# Nanobody mutations against a bacterial cupin domain

The surface covered by the binder consists of β-strands bearing aromatic, aliphatic and charged side chains, bordered by largely polar loops. It belongs to an (S)-ureidoglycine aminohydrolase cupin domain-containing protein from Gammaproteobacteria, and the binder is a 123-residue nanobody. All structures and binding effects are computed, not measured.

Target sequence: MNIKQIEDVVSFSRSGVEPAHETVSHEKVLSGEYKSATWLHFSDEQRGFISGEWEAGACRESFASEQDEFCHILDGHVRLTDDQGNSVQYGPGESFVIPAGFSGVWENIGTVKKLFVIA

Starting nanobody: EVQLVESGGGVVQPGGSLRLSCAASGFSLSDYSSYWYRQAAGIERELIASITSDGDTSYVDSVKGRFTISRDNSENTMYLQMNSLRAEDTGLYYCASGKSSWPLVYLGYLLYWGQGTLVTVSS

The predicted pose of the binder on its target:
């Protein structure tokens, strides 16, 4: 185990990471195609730990997760709906975890930006 | 050692068919979701088909109805049956497997990758 120092600490605001852009268009996208940007600030492939930022315009997409995902909403509003049709909305400043095994619909109500951690 | 090895690529005329194979070793495909990606020249790699550990499949619109992803757990091998091939299907085809998280699966993070097999559709 290597001892880490301050230079190994990853700052999202200071990292200078350029986002990866994606146009998402497939059968699980319920709203028609949308564009997203992902800032991947930290990735530990061996441990499966990833963190960064994600931004996308209005969209509605059916998905299933195989890992736990922590989300913190920085801007915009999200509606999350489970497979039984129960839903909740989250807005700026709210945090939540989508546990592995969740299946449902993620909807951006307008443009949304979030912090995320996946483990 | 984890390894994915693609095979079955080649040259085919428009309207033709190919079957790609992805043999896994060092892990069981039945424990993970598995994926086919393709990369045309000058374009970023795109996810085209997926199959979950439970067997649920999904396809992008451009291949739905023409391509079929499947998995044989006893052979630890995944397949992509490609029918009615078009010139725009030309590219390097990769298989990938592992746990994934939406929406990072579109970027291929946390997946084990093969080396790719070339498919060329030309007359």
């Amino acid at each position: 185990m290597n001892i880490k120092q301050i230079e190994d600490v990853v700052s999202f605001s200071r990292s200078g990471v350029e986002p990866a852009h994606e146009t998402v268009s497939h059968e699980k996208v319920l709203s028609g195609e949308y564009k997203s940007a992902t800032w991947l600030h930290f990735s530990d492939e061996q441990r499966g730990f990833i963190s960064g930022e994600w931004e996308a315009g209005a969209c509605r997409e059916s998905f299933a997760s195989e890992q736990d995902e922590f989300c913190h909403i920085l801007d915009g509003h999200v509606r999350l709906t489970d497979d039984q049709g129960n839903s909740v909305q989250y807005g700026p400043g709210e945090s939540f975890v989508i546990p592995a095994g969740f299946s449902g619909v993620w909807e951006n109500i307008g443009t949304v930006k979030k912090l995320f951690v996946i483990a | 050692e984890v390894q994915l090895v693609e095979s079955g690529g080649g040259v085919v005329q428009p309207g033709g068919s190919l079957r790609l194979s992805c043999a896994a070793s060092g892990f069981s495909l039945s424990d993970y979701s598995s994926y086919w990606y393709r990369q045309a020249a000058g374009i970023e790699r795109e996810l085209i088909a997926s199959i979950t550990s439970d067997g649920d499949t999904s396809y992008v619109d451009s291949v739905k109805g023409r391509f079929t992803i499947s998995r044989d757990n006893s052979e630890n091998t995944m397949y992509l049956q490609m029918n009615s091939l078009r010139a725009e299907d030309t590219g390097l085809y990769y298989c990938a497997s592992g746990k994934s998280s939406w929406p990072l699966v579109y970027l291929g993070y946390l997946l084990y990758w093969g080396q790719g097999t070339l498919v060329t559709v030309s007359s």

Numbering is sequential along each chain rather than by an antibody scheme. Each mutant is compared with the parent sequence, the best design up to that point.

## L110G

L110G, applied to the starting nanobody, yields a tighter predicted binder and is carried forward. The starting design cannot be placed reliably on the target, and the new CDR3 glycine makes no consistent contact with it. Removing the leucine may relieve crowding or let the loop bend differently, but direct contacts do not explain the gain.

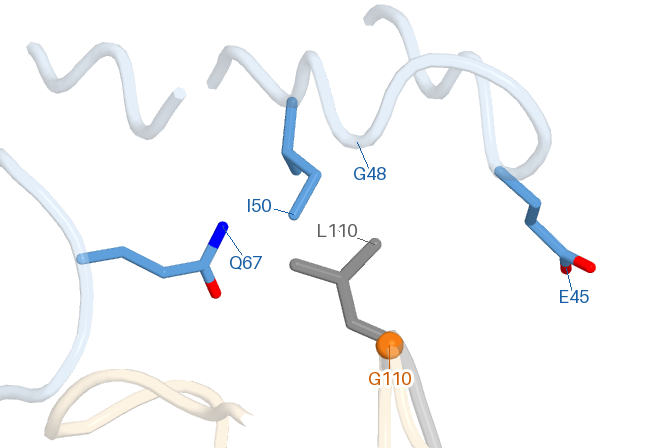
L110G near target E45, G48, I50 and Q67, with the old side chain gray, the new residue orange and target residues blue. Only one of the repeated predictions is pictured each time, with dashes for its possible hydrogen bonds; only those that persist from model to model count as bonds in the text.

## S53R

Were the binder to take on S53R, the expected result would be essentially unchanged binding. The CDR2 serine has no steady partner, whereas arginine forms a salt bridge with target E66. Binder S33 loses its hydrogen bond to that glutamate, so one interaction may simply replace another. The parent sequence stands.

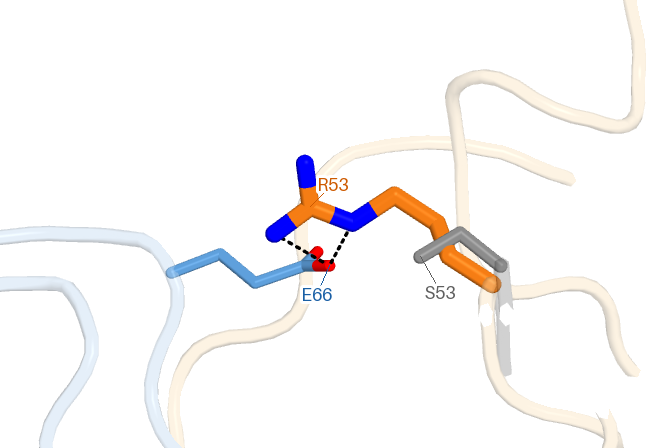
S53R beside target E66.

## S53R + P103H

S53R + P103H registers as a large predicted improvement on the parent sequence, and both mutations are kept. In CDR3, proline rests against target W54. Histidine retains that contact, extends to target K114 and F116, and hydrogen-bonds to E69 and K114. Binder R53 gains a backbone hydrogen bond to target E66, although S100 loses one.

Because S53R alone changes little, histidine is the likely source of the gain, though it is not tested without R53. Its polar ring plausibly suits a site where aromatic and charged groups meet.

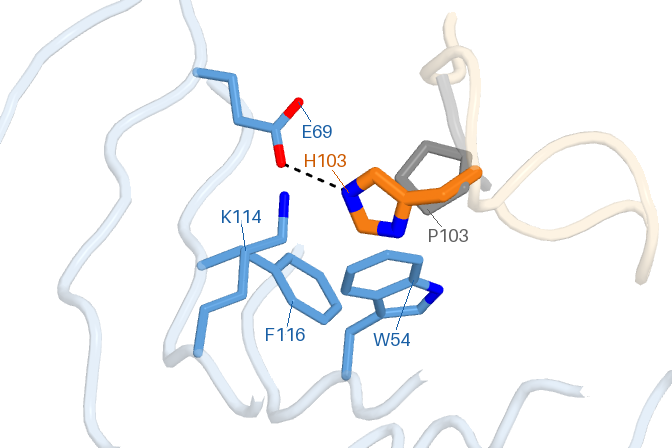
P103H among target W54, E69, K114 and F116.

## Y59I + H103T

Modelling Y59I + H103T suggests much poorer binding, and the pair is dropped. In CDR2, isoleucine loses the backbone hydrogen bonds that Y59 makes to target E27. Threonine at 103 still hydrogen-bonds to target E69 and K114 and contacts W54 and F116, but no longer packs against K114. Either the loosened backbone pairing or the missing ring could be responsible.

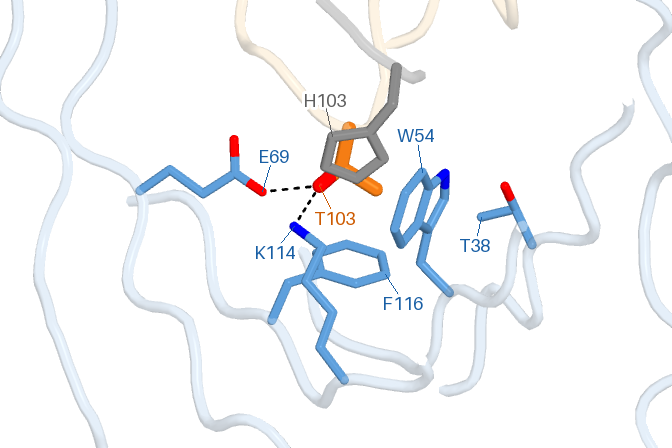
H103T with target T38, W54, E69, K114 and F116.

## S58K

The computed binding call for S58K is a large loss, so serine stays. Both side chains at this CDR2 position lie against target E27 and K28, and the contacts offer no clear explanation. Lysine forms no salt bridge with E27, and its length or its positive charge near K28 may be unfavorable.

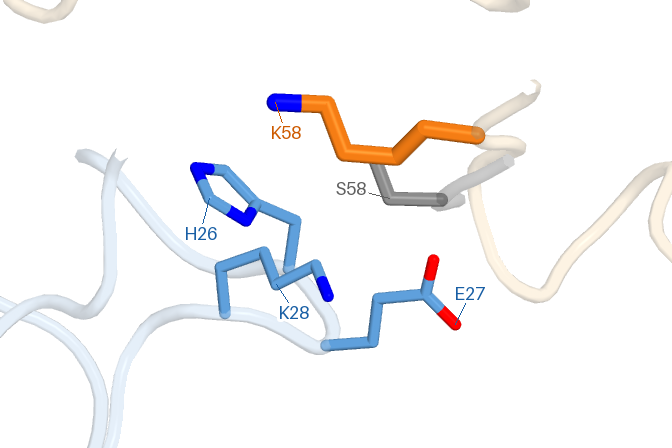
S58K beside target H26, E27 and K28.

## Y59N + S101R

Y59N + S101R yields a far looser predicted binder and is discarded. Asparagine preserves the backbone bonds to target E27, although binder K64 loses its salt bridge there. In CDR3, S101 contacts target I118, whereas arginine reaches I50, hydrogen-bonds to Q67 and pairs with the charge of E45. The new polar contacts apparently fail to offset what is disturbed, and neither mutation can be blamed individually.

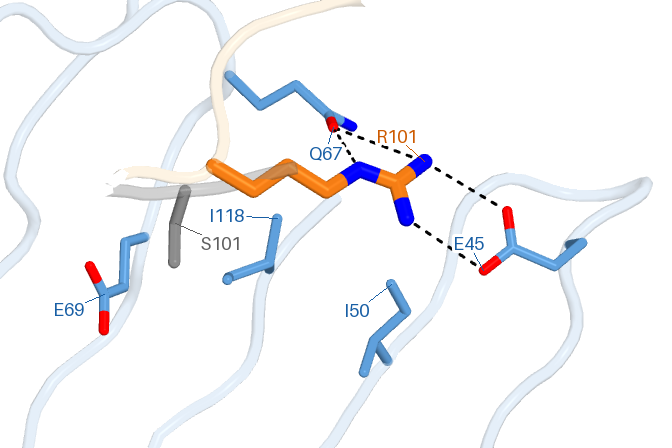
S101R with target E45, I50, Q67, E69 and I118.

## L104I

Were the binder to adopt L104I, predicted binding would stay about the same. Both isomers contact target I50, F116 and I118 from CDR3, suggesting that this hydrophobic patch tolerates a shift in branching. Leucine is retained.

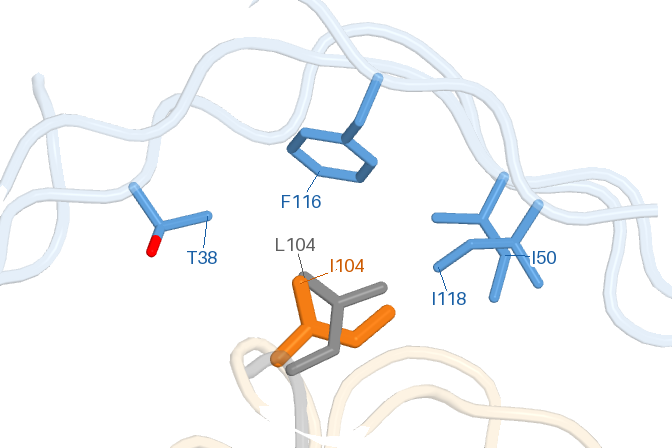
L104I with target T38, I50, F116 and I118.

## W102Y

W102Y marks a steep predicted regression from the parent sequence and is rejected. The CDR3 tryptophan lies against target W54, E61, F63 and W106. Tyrosine adds a hydrogen bond to E61 but loses the contact with W54. The larger indole ring probably fills this aromatic pocket in a way that a hydrogen bond cannot replace.

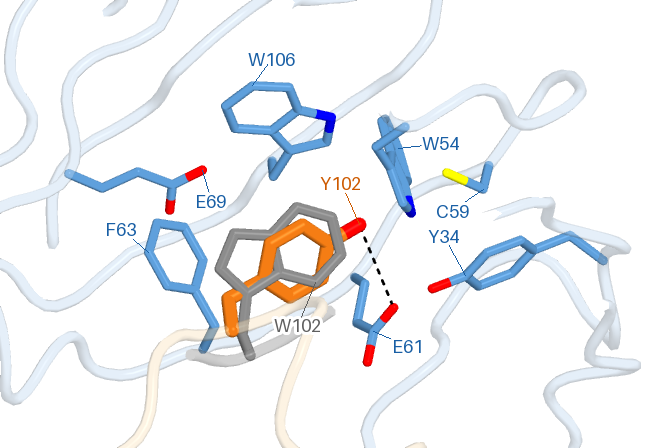
W102Y among target Y34, W54, C59, E61, F63, E69 and W106.

## Y106A

Modelling Y106A suggests poorer binding, so tyrosine remains. Binder Y106, in CDR3, contacts target V24 and H26 and hydrogen-bonds to E61, while alanine only grazes E22. The cost likely reflects removal of both the ring's packing surface and its hydroxyl.

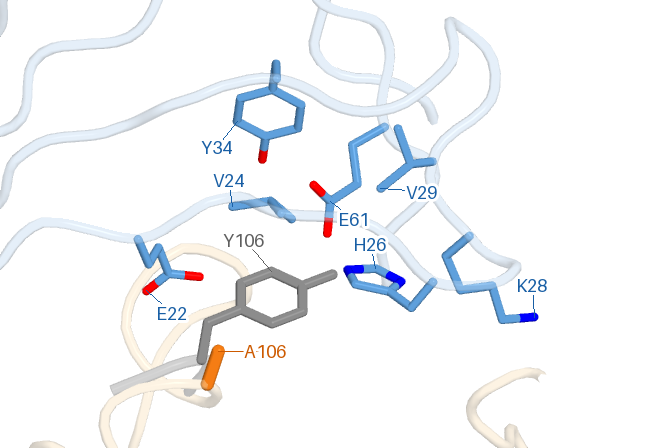
Y106A with target E22, V24, H26, K28, V29, Y34 and E61.

## Y32L

The computed call for Y32L is no appreciable change, and it is not adopted. The CDR1 tyrosine only brushes target E66, and leucine has no consistent partner. Some contacts shift elsewhere, but the position appears peripheral.

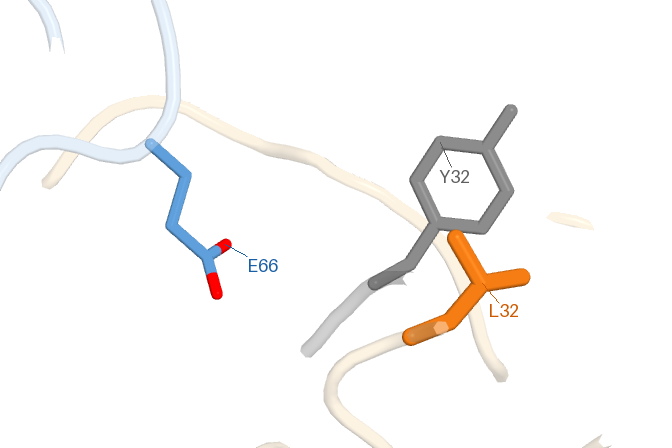
Y32L near target E66.

## Y112V

Y112V yields a binder predicted to be roughly equivalent to the parent sequence, which stays in place. This CDR3 tyrosine makes marginal contact with target E45, and valine makes no lasting contact. The ring seems to have little interface role to lose.

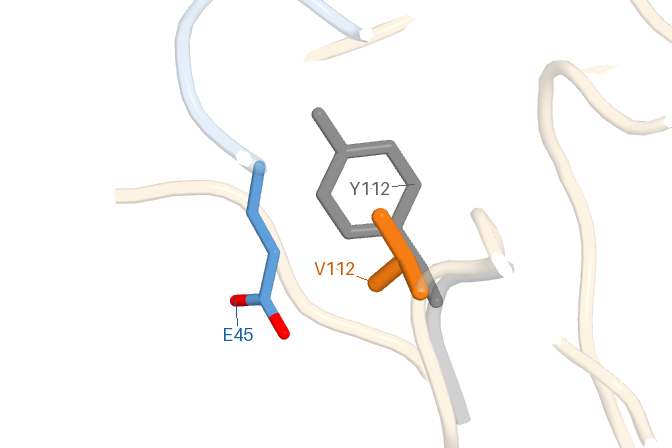
Y112V near target E45.

## K99R + S100R

Were the binder to take on K99R + S100R, the expected result would be a loss of binding. In the parent CDR3, K99 lies against target Q67 and S100 just reaches it. Both arginines contact target E66, with R100 adding backbone hydrogen bonds, while binder R53 loses its hold on that residue. The arginines may be competing for one glutamate, although their separate effects are unknown. Neither mutation is kept.

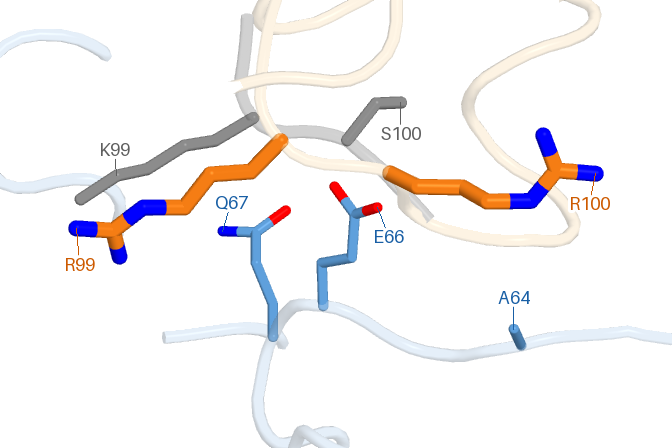
K99R + S100R near target A64, E66 and Q67, with the old binder laid onto the new pose.

## S58D

S58D registers as a predicted improvement and joins the parent sequence. Where serine simply rests against target E27 and K28, aspartate hydrogen-bonds to their backbone and to H26. Framework residues L47 and D61 also gain backbone hydrogen bonds, to target H26 and S25 respectively, while binder R53 releases E66. A short hydrogen-bond acceptor seems to suit this target loop well enough to outweigh the nearby negative charge of E27.

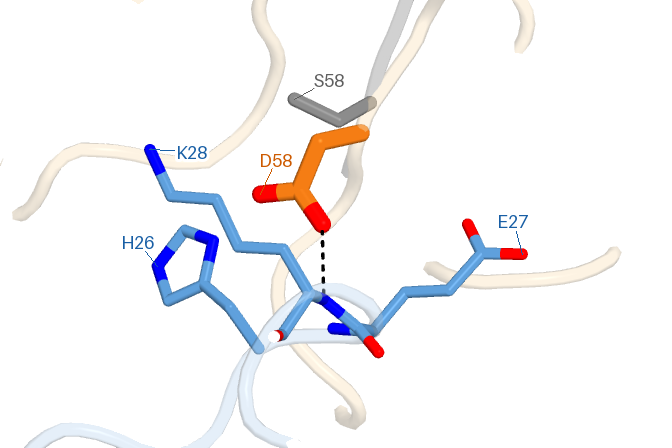
S58D beside target H26, E27 and K28.

## G98S + G110Y

Modelling G98S + G110Y suggests much poorer binding, and both glycines stay. In the parent CDR3, G98 and G110 only skim target E66 and E45, respectively, yet the mutant has no reliable bound arrangement. The loop may need glycine's small size or backbone freedom. That would fit the earlier result with leucine at 110, but G98S could also contribute.

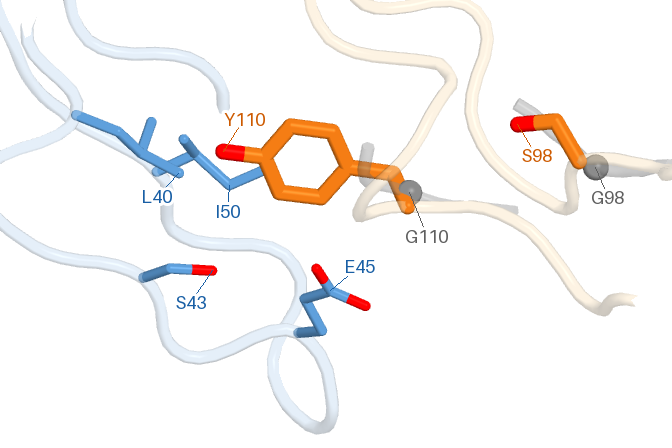
G98S + G110Y near target L40, S43, E45 and I50, with the mutant laid onto the earlier design's pose.

## D58I

The computed binding call for D58I is a large loss, so aspartate is retained. Isoleucine still contacts target H26, E27 and K28, but its side chain cannot form hydrogen bonds. The framework bonds from L47 and D61 disappear too. Packing alone appears insufficient at this polar loop.

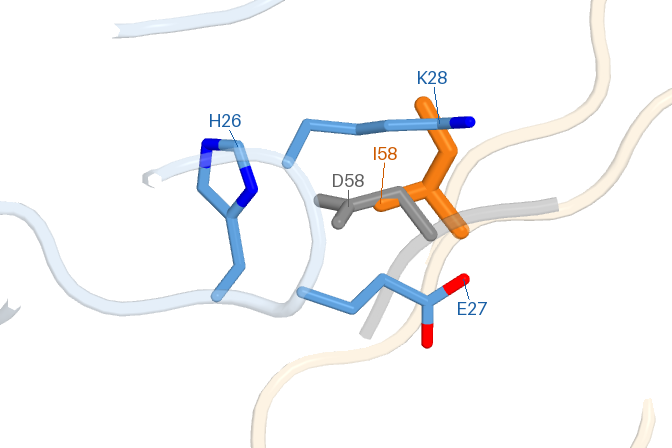
D58I beside target H26, E27 and K28.

## S53R + S58D + P103H + L110G

The best design carries these four mutations. It is predicted to bind far better than the starting nanobody, and its interface is modelled with confidence.

Final nanobody: EVQLVESGGGVVQPGGSLRLSCAASGFSLSDYSSYWYRQAAGIERELIASITRDGDTDYVDSVKGRFTISRDNSENTMYLQMNSLRAEDTGLYYCASGKSSWHLVYLGYGLYWGQGTLVTVSS

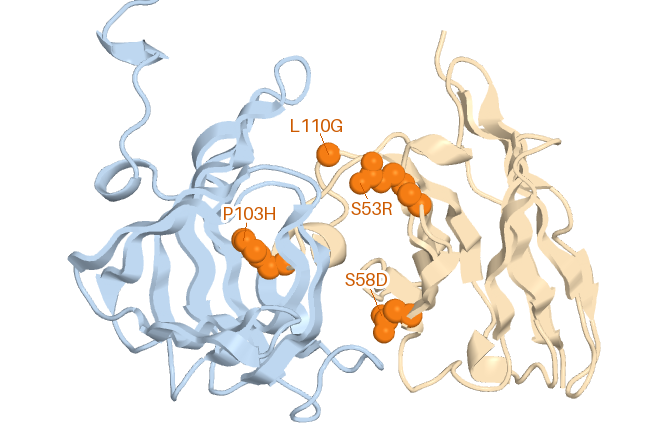
The final complex, with the target pale blue, the binder pale orange and the side chains that differ from the start as orange spheres.

## What the predictions favor

The predictions favor a CDR3 that fills the target's strand surface. Binder position 102 prefers tryptophan against target W54, F63 and W106. Histidine at 103 combines ring packing with hydrogen bonds to target E69 and K114, while leucine or isoleucine at 104 covers the I50, F116 and I118 patch. Tyrosine at binder 106 spans target V24, H26 and E61, and glycine is favored at 110, probably for loop shape.

A second, polar anchor lies along target S25 to K28. Here the models favor aspartate at binder 58, supported by backbone hydrogen bonds from L47, Y59 and D61 and a salt bridge from K64. Binder positions 32, 53 and 112 tolerate the substitutions tried.

The predictions argue against shrinking the aromatic residues at binder 102 and 106, placing lysine or isoleucine at 58, or enlarging both glycines at 98 and 110. They also disfavor paired arginines at 99 and 100 and both double mutants that replace Y59. A new salt bridge or hydrogen bond does not by itself ensure better predicted binding, and appears most useful when it leaves both anchors intact.